The target is the pentacotripeptide-repeat region of a PRORP domain-containing protein from Selaginella moellendorffii.

Target sequence: MVAAYGYNGQGKAGLMVFHRMVMEGVEPDDILYICVLCLCGHAGLYKDGLEEYLSLQGDFGMVPTMEHFVCVADLLGRAGHTSQAQELLESMPFDADGTAWKLLLTNCKLHGDFGRAEIFGEKLLKASPQASATYVLLSHLYRERNLKSSS

Starting 63-residue minibinder: QKKKLYELMLKMAEESGGSPEVKEYWKTRVYSFLEEADDDDDDEEFLRFFVEFNKFMQEVRAQ

Here is the predicted structure of the unmutated complex.
């Protein structure tokens, strides 16, 4: 239910359903919070997502998992805060996998942050060395950076 | 709406395992952001603070 709201761009409605569930005594778990963070990222509600990330810790005493950190980094990156997304992912007590770097690479492409796109692409290649599409993607991003920065 | 985010940060700082001086430092910084009437134009400053706060919470938990 909550995840479907994120995919349809109805993030506020999904958050209302989540909050209603909590008010009715449903105790959220890791998976439910991942769904909530994901819907915030897709809906562009990054401050609401930061609030929910803190709420899992402050209201429910949960310790964030790698998936929670990746979701928060992704929602920051989708909002154009690619430097903060990088710093969050690098400060977490987990080793990021290729999925995490691919998400941030996509966010950097969206926002024209070619310097970070190169960094994330290199990390993705190290995590998934057989991913030849990553190498091609990096080549295209590097050429785009040179065209835009030629001024 | 932003008020709840700051209230959560204050609660987490108070409930942390940090020293009284460290707790007061973080609470003072949160209060400085609460006093801003318009924080929309300085999201980058707040987000740098948010990442610093999150790192602090992870370091305290690692102790």
């Amino acid at each position: 239910m909550v995840a479907a709201y994120g995919y349809n761009g109805q993030g506020k409605a999904g958050l209302m359903v989540f909050h209603r569930m909590v008010m009715e005594g449903v105790e959220p778990d890791d998976i439910l919070y991942i769904c909530v963070l994901c819907l915030c990222g897709h809906a562009g509600l990054y401050k609401d997502g930061l609030e929910e990330y803190l709420s899992l810790q402050g209201d429910f005493g949960m310790v964030p998992t790698m998936e929670h950190f990746v979701c928060v980094a992704d929602l920051l990156g989708r909002a154009g805060h690619t430097s903060q997304a990088q710093e969050l992912l690098e400060s977490m007590p987990f080793d990021a996998d290729g999925t995490a770097w691919k998400l941030l690479l996509t966010n950097c492409k969206l926002h024209g942050d070619f310097g970070r796109a190169e960094i994330f692409g290199e990390k993705l290649l190290k995590a998934s060395p057989q991913a030849s599409a990553t190498y091609v993607l990096l080549s295209h991003l590097y050429r785009e950076r040179n065209l835009k920065s030629s001024s | 709406q932003k008020k709840k985010l700051y209230e959560l940060m204050l609660k987490m700082a108070e409930e942390s395992g940090g020293s009284p001086e460290v707790k007061e430092y973080w609470k003072t910084r949160v209060y400085s952001f609460l006093e801003e009437a318009d924080d929309d134009d300085d999201d980058e400053e707040f987000l740098r603070f948010f990442v610093e706060f999150n790192k602090f919470m992870q370091e305290v938990r690692a102790q």

None of these binders has been made or assayed, and all structures and binding effects are computed predictions.

F50K/F53M is predicted to be a large loss for binding. In the starting design, which is the first baseline, binder Phe50 lies against target Leu50, Tyr53 and Leu54, while binder Phe53 only grazes that last leucine. The candidate cannot be placed reliably on the target. Burying a charged lysine in this hydrophobic patch is a plausible cause, although the substitutions are not separated.

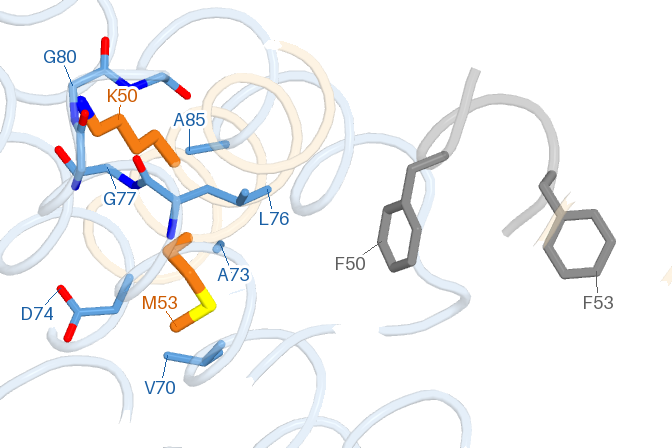
F50K/F53M, overlaid on the baseline pose near target Ala73, Leu76 and His81, with old side chains gray, new ones orange and target residues blue. Throughout, dashed lines are the polar contacts of just the one model drawn; the text follows the consensus of the predictions, so the two can differ.

With E15R present, the binder's hold on the target is expected to stay about the same. In the binder's first helix, Glu15 scarcely reaches target Gly58, whereas arginine contacts Gly58 and Gly61 and hydrogen-bonds to the backbone of Gly58 and Asp59. Binder Lys11 and Met12 lose their own contacts with target Gly58, which may offset the gain. The baseline is unchanged.

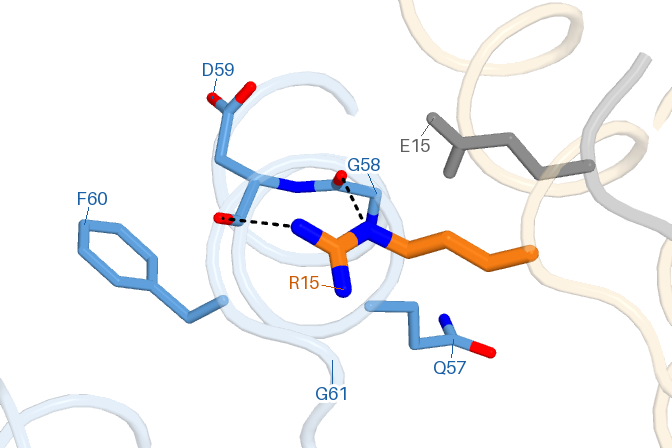
E15R beside target Gly58, Asp59 and Gly61.

All told, the K2Y/M12I candidate is predicted to bind much as the baseline does, and it is not kept. Near the binder's N-terminus, tyrosine removes the like-charge pairing of Lys2 with target Lys47 and adds a hydrogen bond to target Tyr46. Binder Ile12 touches the same target residues as methionine: Leu54, Gln57 and Gly58. These contacts do not explain the lack of benefit.

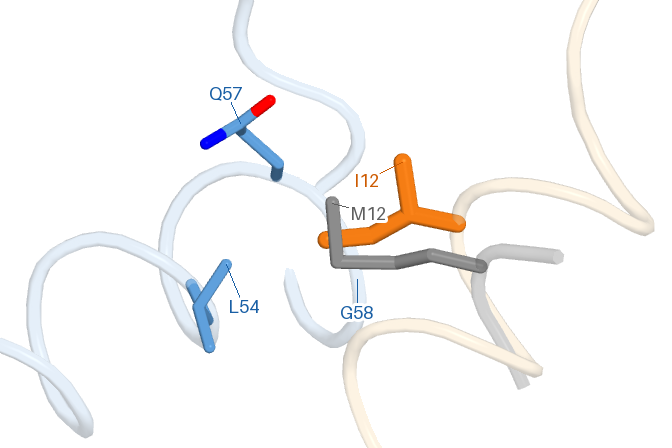
M12I beside target Leu54, Gln57 and Gly58.

The predicted effect of L8R/D39N is that binding gets neither stronger nor weaker. Binder Arg8 keeps the leucine's contacts with target Leu54 and Ser55, gives up Glu51 and forms a salt bridge with Asp59. Binder Lys11 loses its bridge to that aspartate, so one cation appears simply to replace another. Binder loop position 39 has no lasting target contact in either form. Neither substitution is retained.

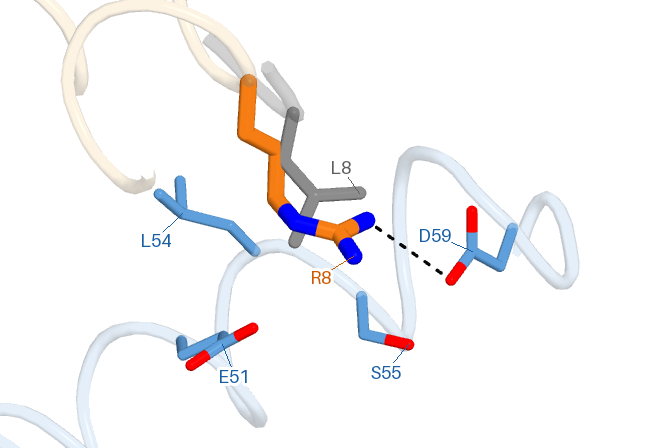
L8R among target Glu51, Leu54, Ser55 and Asp59.

If L47I were made, predicted binding would be essentially untouched. In the binder's third helix, either isomer sits against target Tyr46, Leu76, His81 and Gln84, suggesting that this site tolerates both branching patterns. Leucine stays.

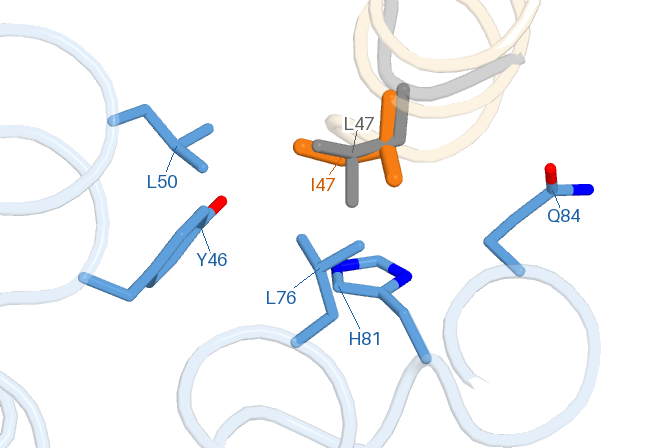
L47I among target Tyr46, Leu76, His81 and Gln84.

Introducing D39E gives no real shift in computed binding. The substitution lengthens an acidic side chain in a binder loop that makes no persistent contact at this position, and it is not carried forward.

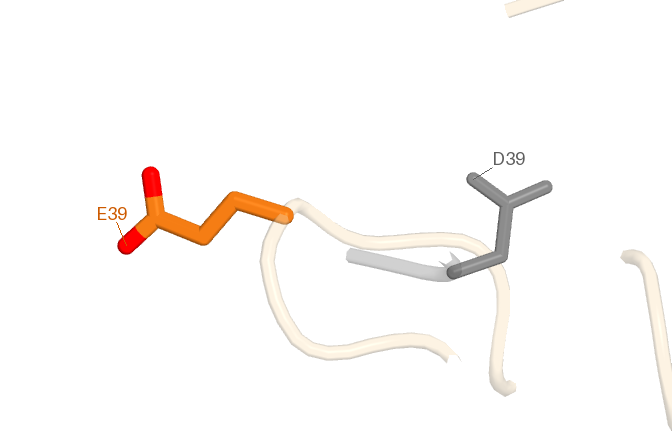
D39E, with the old binder overlaid on the new pose and no target residue near enough to draw.

V51L is a predicted gain for binding. Binder Val51, in the third helix, meets target Gln84 and Glu87, and the longer leucine also reaches Leu88. Nearby, binder Phe46 and Phe53 settle against target Leu50 and Leu54, respectively. The added methylene probably fills out the hydrophobic interface, and leucine generally suits a helix better than valine. This candidate becomes the baseline.

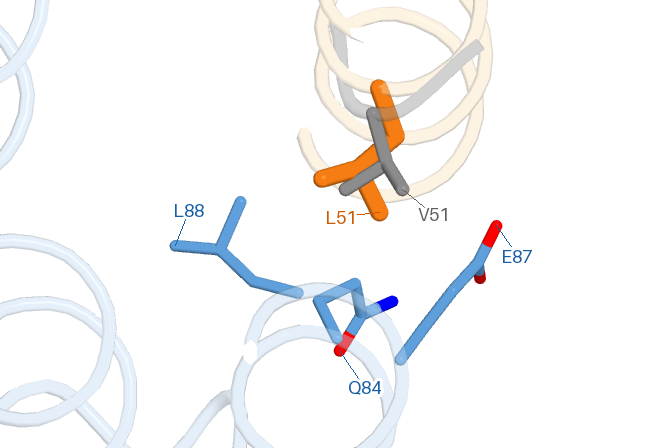
V51L beside target Gln84, Glu87 and Leu88.

With D40N in place, the binder's modelled grip neither tightens nor loosens. Binder loop residue 40 does not engage the target steadily as aspartate or asparagine, so its charge seems to matter little. The baseline stands.

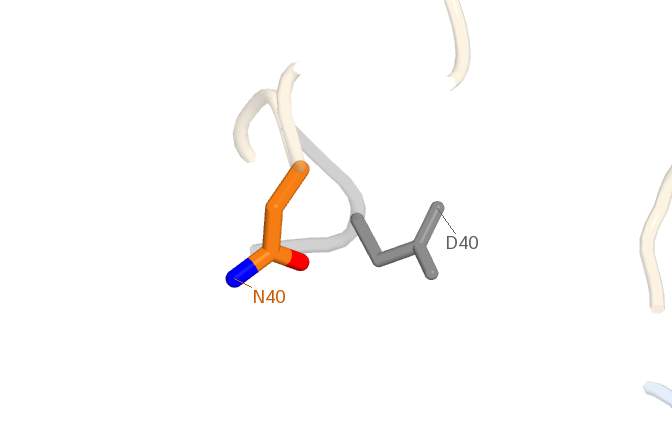
D40N, with no target residue close enough to be shown.

Overall, the D43S/F50R candidate is predicted to bind far more weakly. In the baseline, binder Asp43 hydrogen-bonds to target Tyr46 and forms a salt bridge with Lys47, while binder Phe50 covers target Leu50, Tyr53 and Leu54. No dependable binding arrangement emerges for the candidate, which is dropped. As with F50K, a cation in the hydrophobic patch is the likely problem, though losing the aspartate may contribute.

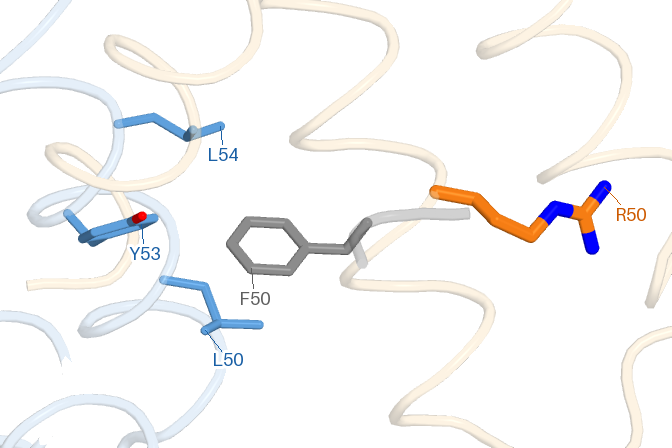
F50R, overlaid on the baseline pose beside target Leu50, Tyr53 and Leu54.

The expected effect of E15R/Q58I is that binding gets stronger. Binder Ile58, late in the third helix, meets target Phe69 and Pro93 as glutamine did, but offers these nonpolar rings a hydrocarbon surface. Binder Arg15 rests against target Gly58, and binder Lys55 gains contact with target Glu87 and Ser91. E15R alone was neutral earlier, which points toward Q58I without isolating it. Both enter the baseline.

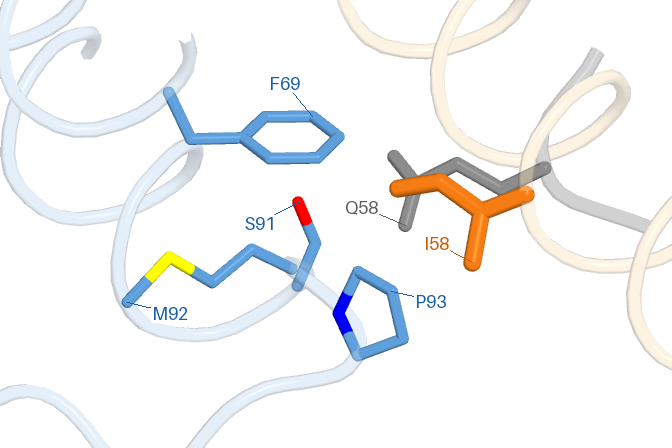
Q58I beside target Phe69, Ser91 and Pro93.

Were L5H/M12I made, predicted binding would be compromised. In the binder's first helix, His5 keeps the leucine's contacts with target Leu50, Glu51 and Leu54, extends to Lys47, and hydrogen-bonds to the backbone of Lys47 and Glu51. Binder Ile12 preserves the methionine's contacts with target Leu54 and Gln57. Binder Phe46 loses touch with target Leu50, but the contacts offer no clear explanation. The pair is discarded.

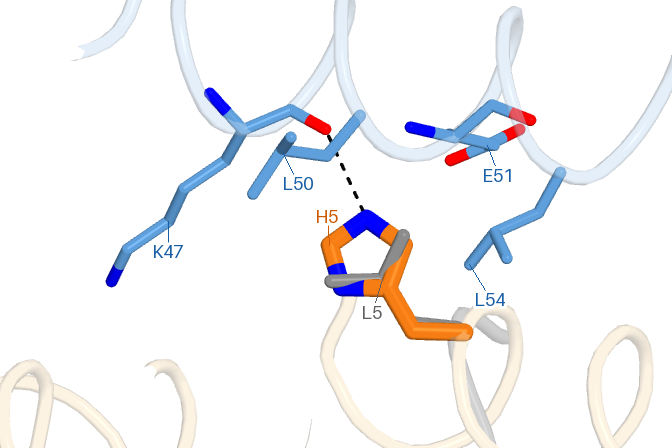
L5H among target Lys47, Leu50, Glu51 and Leu54.

Introducing L47I/K55E brings a decline in predicted binding. Binder Lys55 forms a salt bridge with target Glu87, and glutamate turns that attraction into a like-charge encounter. Binder Ile47 touches target Tyr46 and Leu76 in addition to His81 and Gln84. Since L47I alone was neutral on an earlier baseline, the charge reversal is the likelier cause. Neither is kept.

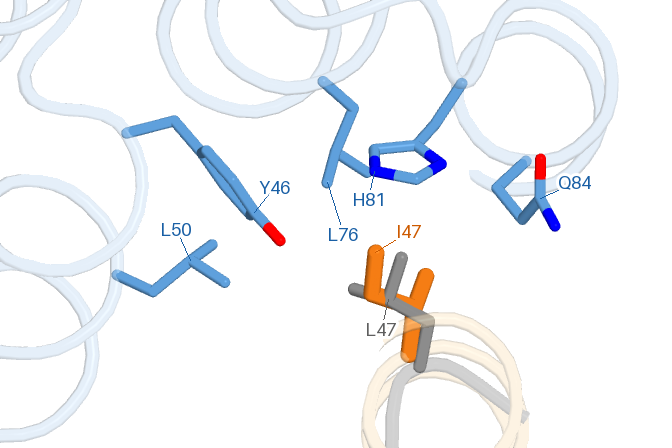
L47I with target Tyr46, Leu76, His81 and Gln84.

K2Y/L5H is a computed gain for binding. Binder Tyr2 removes the positive charge beside target Lys47, lies against that residue and hydrogen-bonds to target Tyr46. Binder His5 bonds to the backbone of target Lys47 while keeping the leucine's contacts with Leu50, Glu51 and Leu54, although binder Asp43 loses its salt bridge to Lys47. Neither substitution helped when paired with M12I, so they may cooperate, or Ile12 may have masked a benefit. This candidate becomes the baseline.

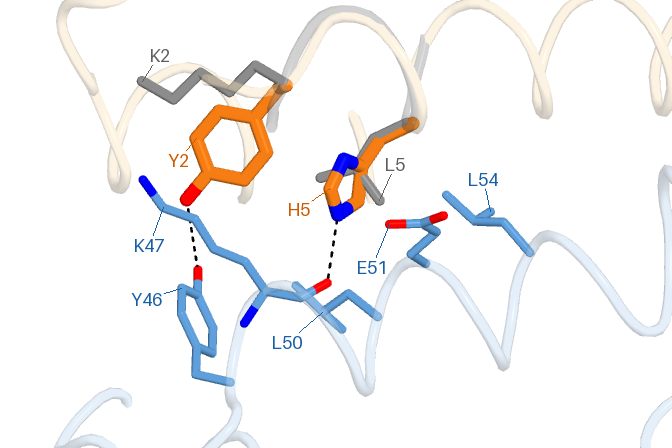
K2Y/L5H beside target Tyr46, Lys47, Leu50, Glu51 and Leu54.

With K11S/R61F present, the binder's hold is predicted to loosen. Binder Ser11 hydrogen-bonds to the backbone of target Gly58 but cannot replace the lysine's salt bridge with Asp59. Near the binder's C-terminus, Phe61 meets target Val63 and Pro64 but loses the arginine's hydrogen bond and contact with Gln57. Either lost polar interaction could be responsible, and the baseline is retained.

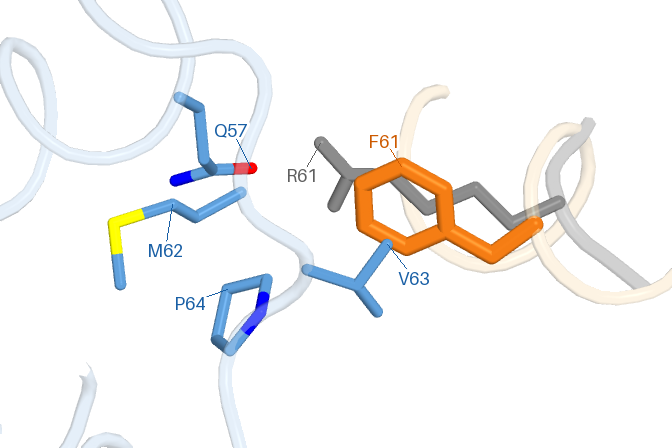
R61F beside target Gln57, Val63 and Pro64.

Taken together, M12A/R61Y yields a candidate predicted to bind much more weakly, and it is set aside. Binder Ala12 still touches target Gln57 but falls short of Leu54, which methionine covered. Binder Tyr61 keeps a hydrogen bond to target Gln57, though its ring lies against Val63 and Pro64. Lost hydrophobic contact at position 12 is a plausible cause, but replacing the arginine may also be costly.

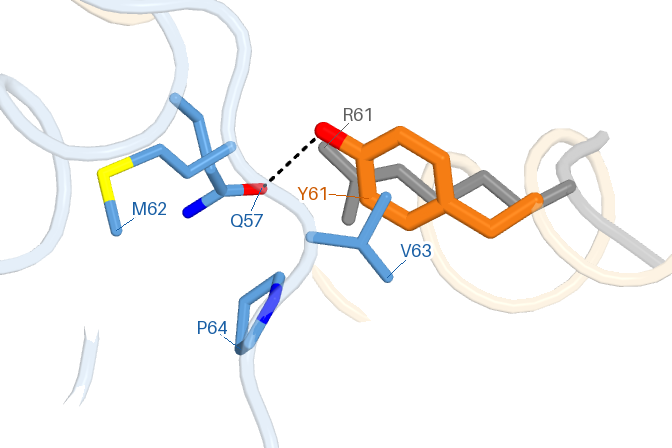
R61Y beside target Gln57, Val63 and Pro64.

The modelled effect of E44W/R61F is that binding gets far weaker. Binder Glu44, early in the third helix, has no steady partner in the baseline, and tryptophan adds contact with target His81 and Gln84. Binder Phe61 touches target Val63 but again abandons Gln57. Every candidate lacking Arg61 has fared worse, suggesting that it matters, though the bulky tryptophan may share the blame. Both substitutions are dropped.

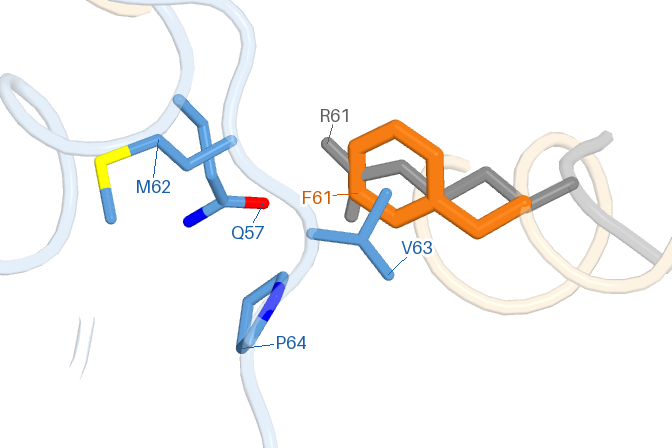
R61F with target Gln57, Met62, Val63 and Pro64.

If H5Y were made, binding would be impaired according to the prediction. Binder Tyr5 reproduces the histidine's contacts, including the hydrogen bond to the backbone of target Lys47. However, binder Tyr2 and Leu47 lose their interactions with target Tyr46, and binder Leu8 leaves target Glu51. The larger ring may displace its neighbours, at a cost that the restored bridge from binder Asp43 to target Lys47 does not repay. Histidine stays.

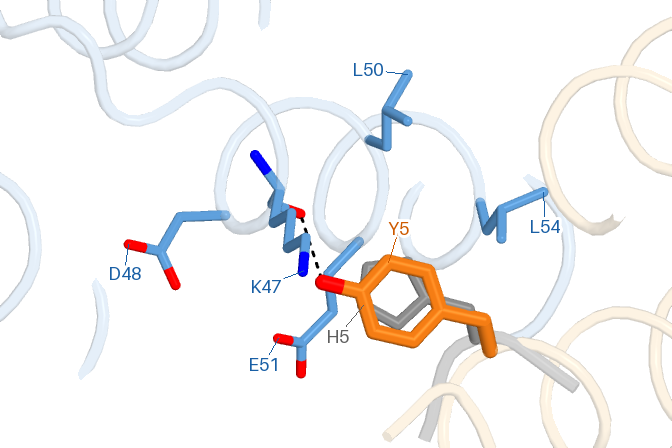
H5Y among target Lys47, Leu50, Glu51 and Leu54.

Introducing E44L produces no appreciable shift in expected binding. Where binder Glu44 had no stable contact, leucine only brushes target His81 and Gln84, and binder Tyr2 loses its hydrogen bond to target Tyr46. The position seems too peripheral for leucine to bury much surface, and the baseline is unchanged.

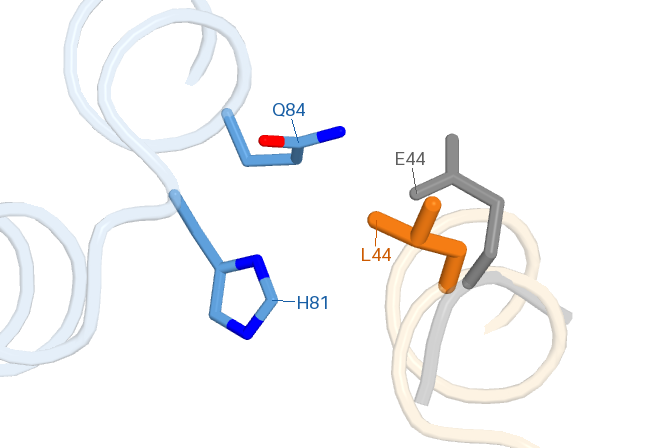
E44L near target His81 and Gln84.

L8F/D43E is predicted to be a large loss for binding. Binder Phe8 keeps the leucine's contacts with target Glu51, Leu54 and Ser55 and adds Asp59. Binder Glu43 hydrogen-bonds to target Tyr46 and His81, which the aspartate only skims in this baseline. These added contacts do not account for the outcome. Strain from either larger side chain is possible, and neither is kept.

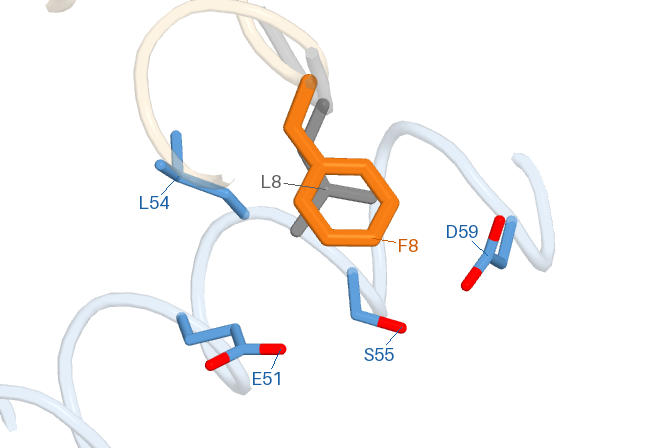
L8F among target Glu51, Leu54, Ser55 and Asp59.

The best design overall carries K2Y/L5H/E15R/V51L/Q58I. It is predicted to bind far better than the starting design, with a confidently modelled interface.

Final sequence: QYKKHYELMLKMAERSGGSPEVKEYWKTRVYSFLEEADDDDDDEEFLRFFLEFNKFMIEVRAQ

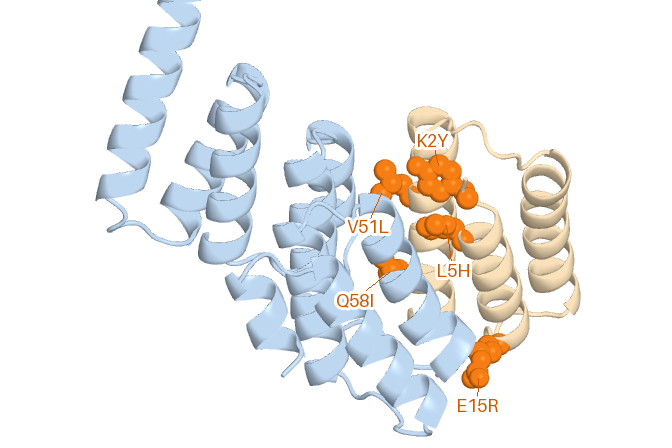
The final complex, with the target pale blue, the binder pale orange and side chains that differ from the start as orange spheres.

The predictions favor a hydrophobic centre in which binder Phe50 covers target Leu50, Tyr53 and Leu54, with binder Leu8, Met9 and Met12 also meeting Leu54. Along the binder's third helix, they favor leucine or isoleucine at 47, leucine at 51 to reach target Leu88, and probably isoleucine at 58 against target Phe69 and Pro93.

Around that centre, the favored design uses polar side chains with specific partners. Binder Tyr2 and His5 engage target Tyr46 and Lys47, binder Lys11 and Lys55 pair with target Asp59 and Glu87, and binder Asn54 and Arg61 hydrogen-bond to target Tyr53 and Gln57, respectively.

The predictions argue against tyrosine at binder position 5. On evidence from paired substitutions, they also disfavor a cation at 50, an acid at 55, alanine at 12, an aromatic ring at 61, and enlarging 8 and 43 together. Conservative changes at binder loop positions 39 and 40 offer little, and extra contacts do not by themselves mean stronger predicted binding.